The surface this nanobody covers on its target, a bacterial sulfurtransferase of the TusA family, is mostly helical. It combines nonpolar side chains with polar and charged ones, beside a short stretch of loop.

Target sequence: MADDNTFDLTGLKCPMPIVKLNKIMKTLAANDECTVTSDDPAFKPDVEAWCNKTGHALLHCIDDGGKIVAMIRKQD

Starting nanobody: QVQLVESGGGLVQAGGSLRLSCAASGSDIEFASMGWYRQAPGKQRELVAAIIEFLPDRYADSVKGRFTLSRDNAKNTVYLQMNSLKPEDTAVYYCNVDDDGEYWGQGTQVTVSS

All structures and binding effects here come from computation, not measurement. Residues are numbered sequentially along each chain, not by an antibody scheme. Mutations are always in the binder, and each candidate is compared with the working design, the best so far.

## Candidate 1: S33P

The binder's Ser33, in CDR1, rests against the target's Val19. Is S33P likely to make the binder stickier?

Prediction: No, likely less sticky. The variant finds no reliable binding position, perhaps because proline constrains the backbone and removes its amide hydrogen.

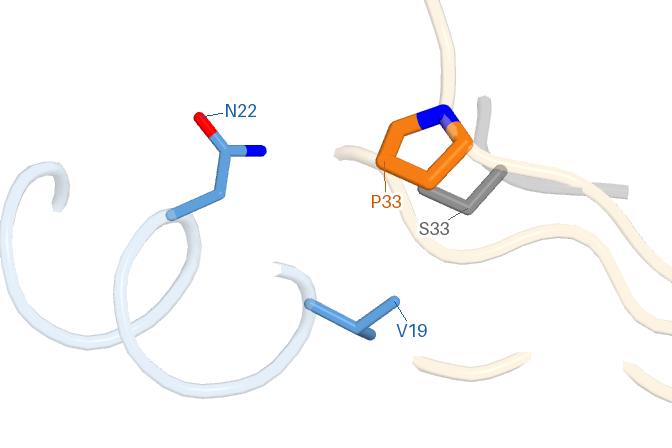
S33P near the target's Val19 and Asn22, with the old side chain gray, the new one orange and target residues blue. Each close-up shows one of several predicted models, with close polar atoms joined by dashes; the text counts only contacts that most of the models share.

## Candidate 2: L55V

Leu55, in CDR2, lies against the target's Ile18, Asp46, Ala49 and Trp50. Is L55V a gain, a loss or neutral for binding?

Prediction: A loss. The binder's placement becomes uncertain. Valine is also nonpolar, but may be too short to span this patch.

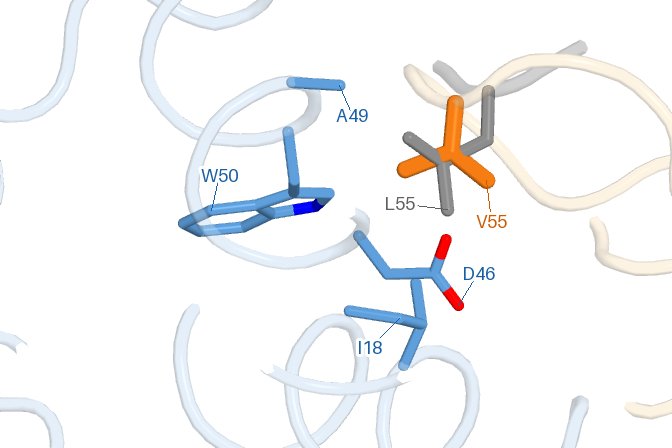
L55V with the target's Ile18, Asp46, Ala49 and Trp50.

## Candidate 3: A50M/E53Q/L55E

In CDR2, Ala50 touches the target's Pro15, Glu53 grazes its Asn22 and Trp50, and Leu55 covers the Ile18 patch. How should A50M/E53Q/L55E rank against the working design?

Prediction: Below it. No convincing complex emerges. Glutamate on a largely nonpolar patch beside the target's Asp46 is a plausible cause, though the mutations cannot be separated.

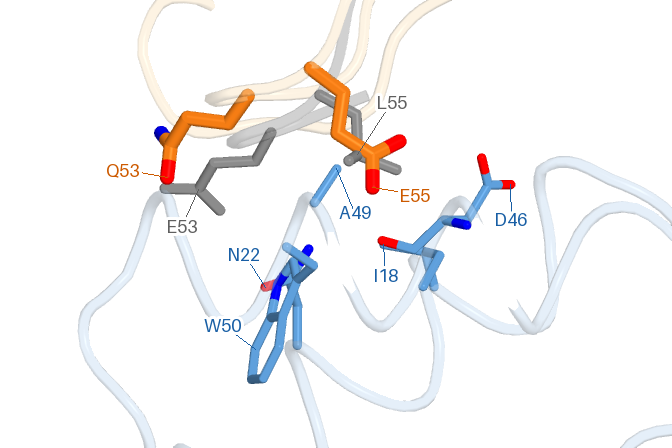
L55E and E53Q, laid onto the earlier pose, with the target's Ile18, Asn22, Asp46, Ala49 and Trp50.

## Candidate 4: E53Q/D98W

Glu53 meets the target only lightly, while Asp98, in CDR3, touches its Val19 and forms a salt bridge with its Lys23. Does E53Q/D98W bind more strongly or more weakly?

Prediction: More strongly. Gln53 makes a backbone hydrogen bond with the target's Asn22, and Trp98 lies across its Pro15, Met16 and Val19. Burying this nonpolar surface may repay the lost salt bridge, but either mutation could contribute. Both enter the working design.

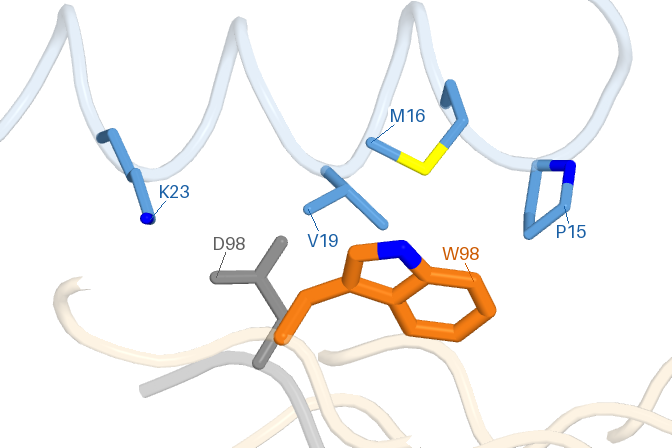
D98W with the target's Pro15, Met16, Val19 and Lys23.

## Candidate 5: R58M

Arg58, in CDR2, touches the target's Cys14 and pairs with its Asp46. What is your verdict on R58M: a help, a hindrance or neither?

Prediction: A major hindrance. The model cannot place the binder with confidence. Methionine has length but no charge, suggesting that this pose depends on the salt bridge.

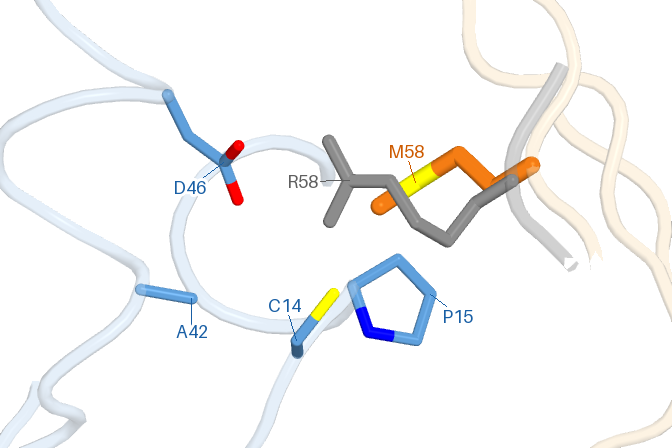
R58M with the target's Cys14, Pro15, Ala42 and Asp46.

## Candidate 6: D99E

Asp99, in CDR3, has a backbone hydrogen bond with the target's Lys23. Is D99E likely to make the binder stickier?

Prediction: No, likely about the same. Glu99 keeps that bond, which presumably gains little from a longer side chain. Asp99 stays.

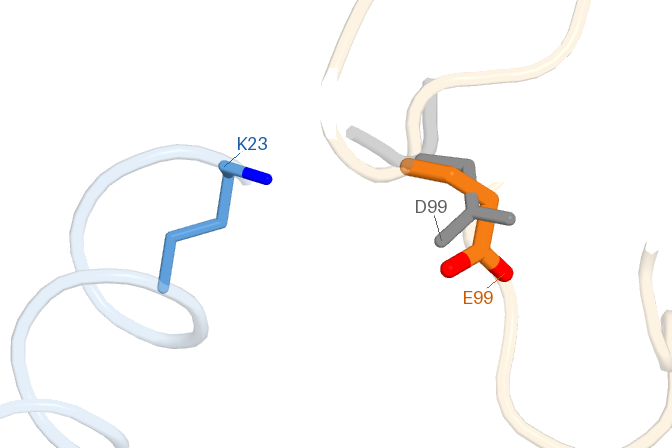
D99E beside the target's Lys23.

## Candidate 7: I29F/I52T/F54G

Ile29, in CDR1, has no lasting target contact. In CDR2, Ile52 touches the target's Pro15 and Ile18, and Phe54 leans on its Asn22, Trp50, Lys53 and Thr54. Would you label I29F/I52T/F54G a gain, a loss or neutral?

Prediction: A gain, and the binder shifts position. Phe29 still makes no steady contact, Thr52 keeps only Ile18, and Gly54 merely skims the target. The binder's Phe31 now lies against the target's Asn22, Lys23 and Lys26. Meanwhile, Leu55 leaves Ala49, Trp98 leaves Val19, and Arg58 loses its salt bridge.

Trimming CDR2 may let CDR1 settle closer, although no single mutation can be credited. All three are carried forward.

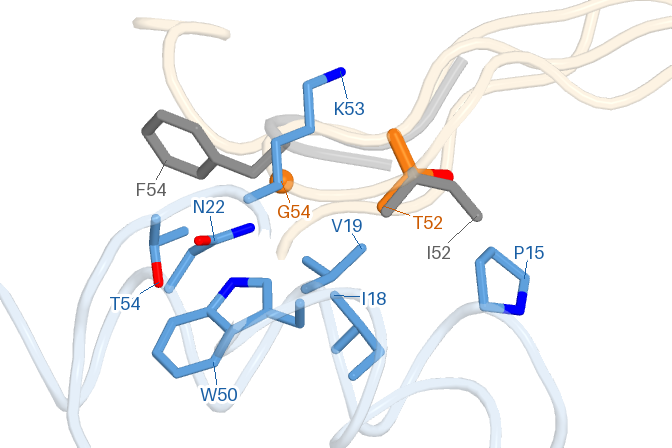
F54G and I52T with the target's Pro15, Ile18, Asn22, Trp50, Lys53 and Thr54.

## Candidate 8: T52P/Q53E

Thr52 touches the target's Ile18, while Gln53 rests on its Asn22 and shares a backbone hydrogen bond with it. Where should T52P/Q53E rank against the working design?

Prediction: Far below it. No dependable pose is found. Proline may distort CDR2, and the added charge may also cost something.

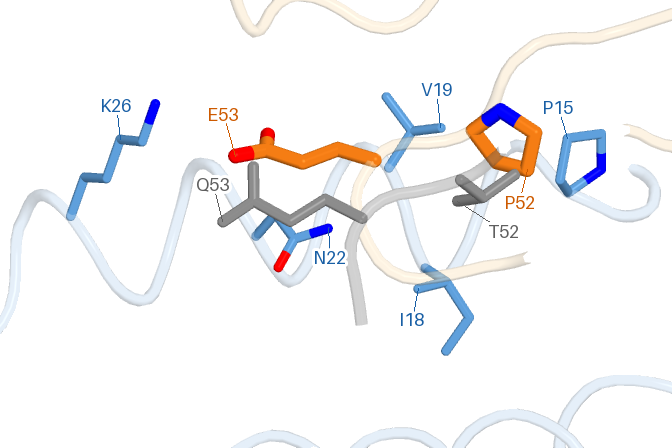
Q53E and T52P with the target's Pro15, Ile18, Val19, Asn22 and Lys26.

## Candidate 9: Q53G/G54I/D100M

Gln53 holds the target's Asn22, Gly54 skims its Ala49, Trp50, Lys53 and Thr54, and Asp100 in CDR3 brushes its Lys23. Which word fits Q53G/G54I/D100M: stronger or weaker?

Prediction: Much weaker. The arrangement of the complex is unresolved. Lost packing at 53 or crowding at 54 could be responsible, and a role for Met100 cannot be excluded.

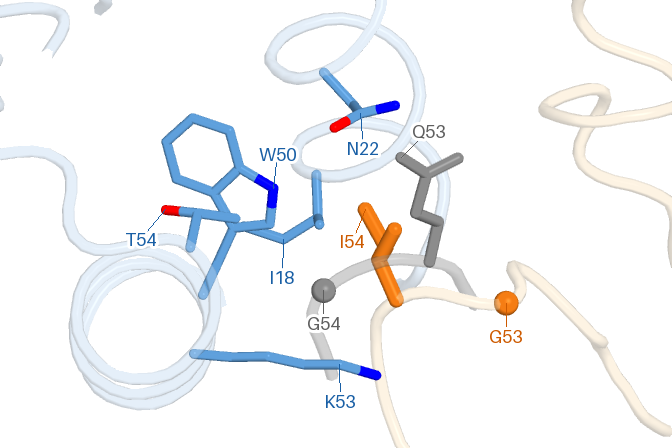
G54I and Q53G with the target's Ile18, Asn22, Trp50, Lys53 and Thr54.

## Candidate 10: G54R

Gly54 sits close to the target's Trp50 and Lys53, hardly touching them. Does G54R help binding, hinder it or do neither?

Prediction: It hinders greatly. The binder has no clear seat. Phenylalanine fitted here originally, but the shifted pose may leave little room, and arginine also brings positive charge toward Lys53.

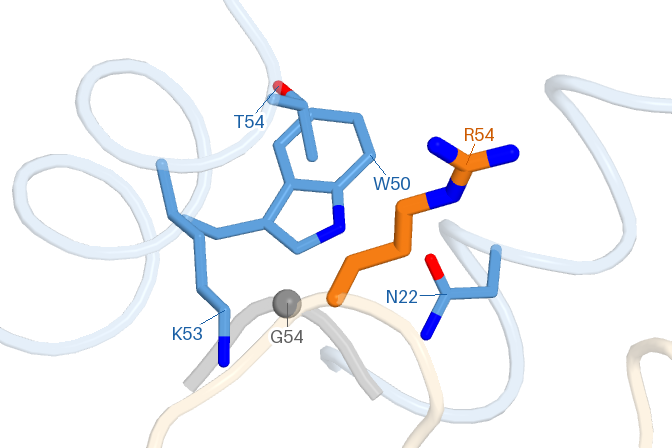
G54R with the target's Asn22, Trp50, Lys53 and Thr54.

## Candidate 11: S33A/L55P/G101R

Ser33 now touches the target's Pro15. Leu55 contacts its Ile18, Asp46 and Trp50, with a backbone hydrogen bond to its Lys53, while Gly101 in CDR3 has no stable contact. Is S33A/L55P/G101R likely to be stickier?

Prediction: No, likely far less sticky. No trustworthy complex forms in the model. Proline at 55 could spoil both packing and backbone geometry, though the other mutations may share the blame.

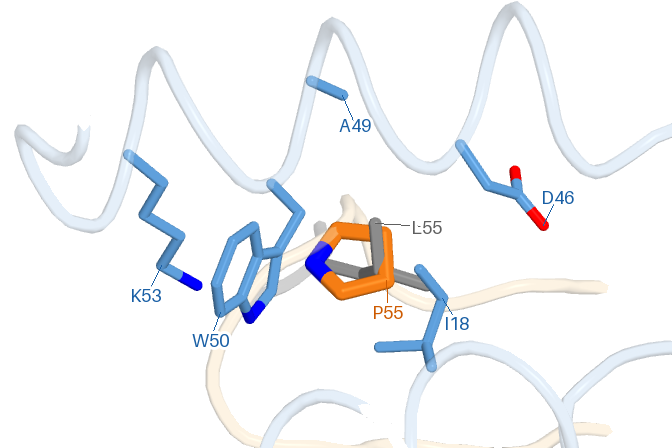
L55P with the target's Ile18, Asp46, Ala49, Trp50 and Lys53.

## Candidate 12: E30L

Glu30, in CDR1, forms a salt bridge with the target's Lys26. Is E30L a gain, a loss or neutral?

Prediction: A loss. Leu30 finds no lasting partner. The binder's Leu55 regains the target's Ala49, but this apparently cannot make up for the missing charge pair.

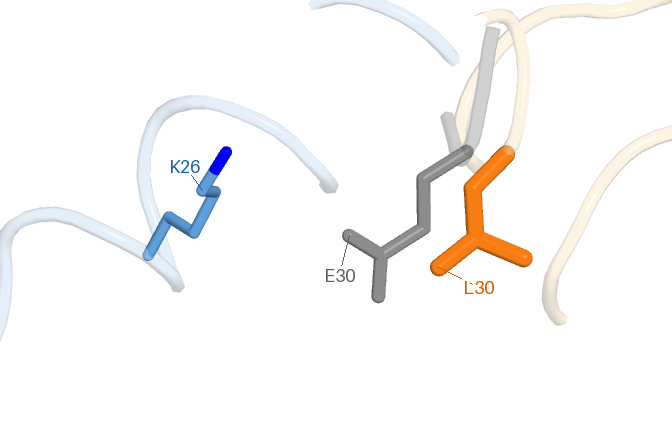
E30L beside the target's Lys26.

## Candidate 13: E30L/D99G

Glu30 pairs with the target's Lys26, and in the current pose Asp99 pairs with its Lys23. How should E30L/D99G rank against the working design?

Prediction: Far below it. The pose is now in doubt. The drop exceeds that for E30L alone, suggesting that the second salt bridge matters too, or that glycine loosens CDR3.

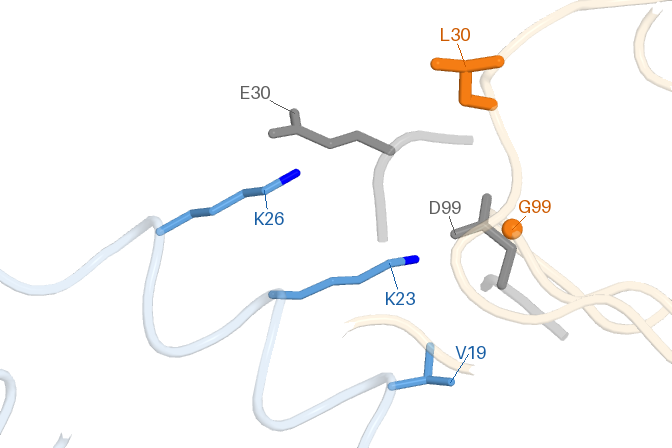
D99G and E30L with the target's Val19, Lys23 and Lys26.

## Candidate 14: L55F

Leu55 meets the target's Ile18, Asp46 and Trp50, with a backbone hydrogen bond to its Lys53. Is binding stronger or weaker with L55F?

Prediction: Weaker. Phe55 keeps Ile18 and Asp46 but loses Trp50 and the hydrogen bond, while the binder's Pro56 picks up the target's Ala49. A rigid ring probably fits this patch less well.

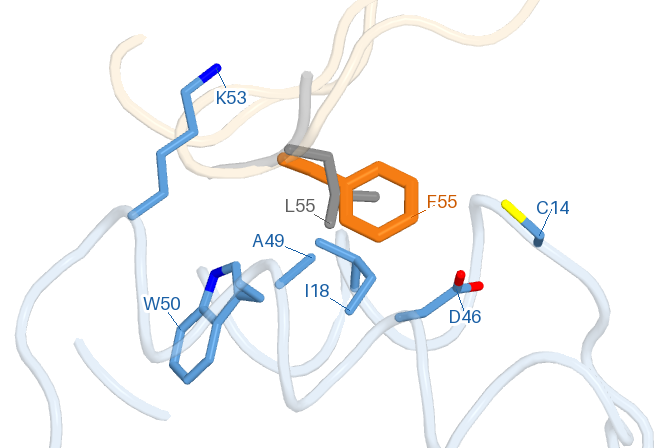
L55F with the target's Cys14, Ile18, Asp46, Ala49, Trp50 and Lys53.

## Candidate 15: Q53E

Gln53 nestles against the target's Asn22, with a backbone hydrogen bond between them. Is Q53E a help, a hindrance or neither?

Prediction: A hindrance. Glu53 keeps both interactions, so the contacts do not explain the result. A charged group may be costlier to shield from water, which would suggest that E53Q contributed in candidate 4.

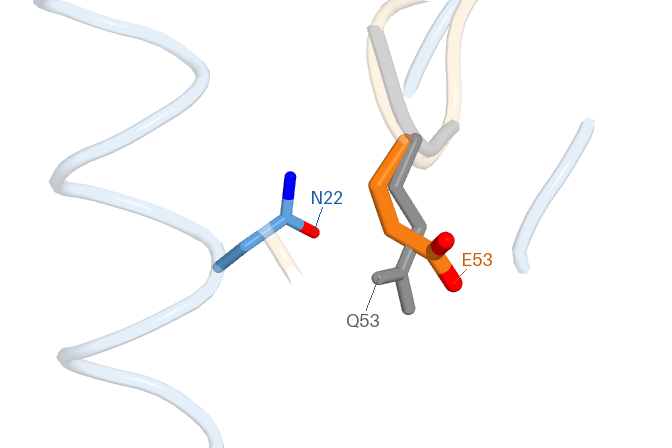
Q53E beside the target's Asn22.

## Candidate 16: D99E

Asp99 now engages the target's Lys23 through a salt bridge. Is D99E likely to make this version of the binder stickier?

Prediction: Yes, likely stickier. Glu99 keeps the bridge, and the binder's Leu55 regains the target's Ala49. The same mutation was neutral in candidate 6, where the contact was a backbone hydrogen bond. Extra reach may matter once the side chains pair. D99E joins the working design.

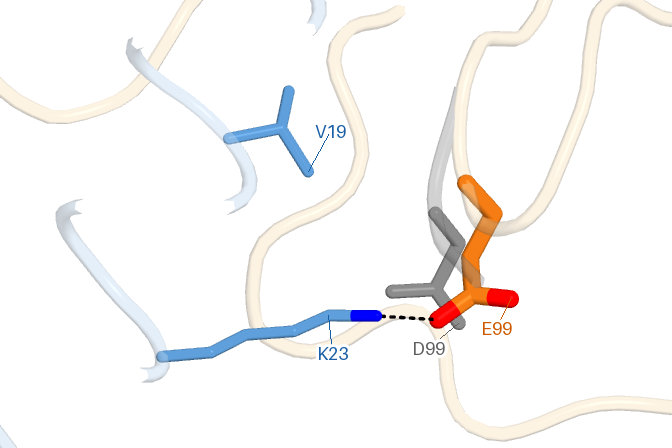
D99E with the target's Val19 and Lys23.

## Candidate 17: L55K/P56L/W98V

Leu55 covers the target's Ile18, Asp46, Ala49 and Trp50, Pro56 grazes its Ala49 and Lys53, and Trp98 lies against its Lys13, Pro15 and Met16. Would you call L55K/P56L/W98V a gain, a loss or neutral?

Prediction: A large loss. The binder cannot be positioned reliably. Lysine puts a charge on a mostly nonpolar patch, valine covers less surface than tryptophan, and losing proline may relax CDR2. Any of these could matter.

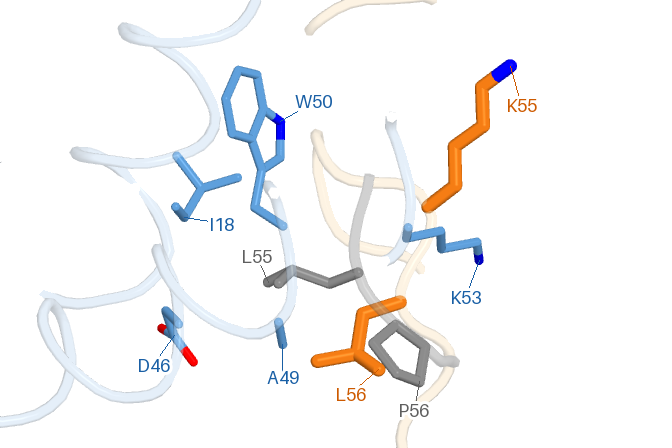
L55K and P56L, laid onto the earlier pose, with the target's Ile18, Asp46, Ala49, Trp50 and Lys53.

## Candidate 18: L55M

Leu55 sits on the target's Ile18, Asp46, Ala49 and Trp50, with its backbone hydrogen bond to Lys53. Where should L55M rank against the working design?

Prediction: Above it. Met55 packs against the same residues and loses the hydrogen bond, so the contacts alone do not account for the gain. Its flexible, unbranched chain may follow the surface better than valine, leucine or phenylalanine. L55M is kept.

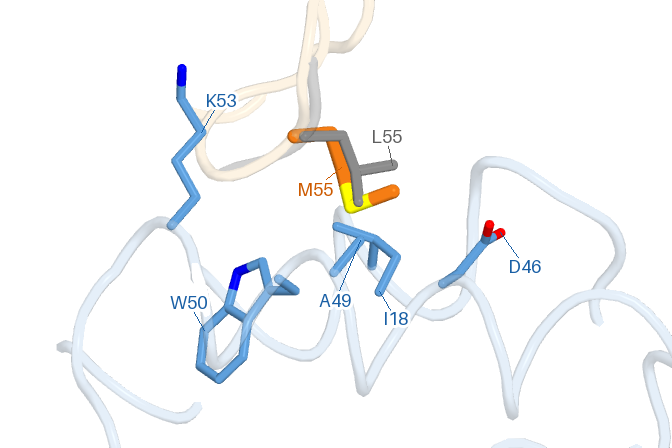
L55M with the target's Ile18, Asp46, Ala49, Trp50 and Lys53.

## What the target wants

The best design overall carries I29F/I52T/E53Q/F54G/L55M/D98W/D99E. Its modelled interface is confident, and it is predicted to bind far better than the starting nanobody.

Final sequence: QVQLVESGGGLVQAGGSLRLSCAASGSDFEFASMGWYRQAPGKQRELVAAITQGMPDRYADSVKGRFTLSRDNAKNTVYLQMNSLKPEDTAVYYCNVWEDGEYWGQGTQVTVSS

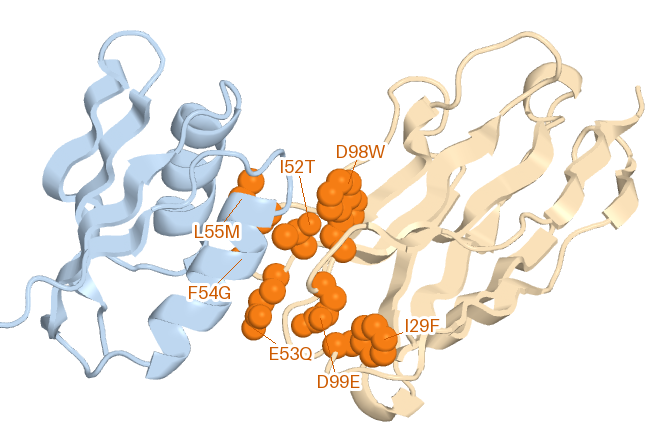
The final complex, with the target pale blue, the binder pale orange and side chains that differ from the start as orange spheres.

The predictions favor nonpolar cover for two target patches: flexible Met55 on the Ile18 and Trp50 patch, and broad Trp98 on Pro15 and Met16. Small Ser33 and Thr52 add contacts with the target's Pro15 and Ile18, respectively, though neither Thr52 nor Trp98 was tested alone.

On the polar side, they favor glutamates at binder positions 30 and 99, facing the target's Lys26 and Lys23. Aromatic Phe31 lies along those lysines, and neutral Gln53 meets the target's Asn22. Arg58 appears important in the earlier pose, but its salt bridge is absent from the final one.

They argue against removing those acids, putting a negative charge at 53, enlarging Gly54 in the shifted pose, and using valine or phenylalanine at 55. Proline at 33 is also disfavored, as, less certainly, are prolines at 52 or 55 and charges at 55, which appeared only alongside other mutations.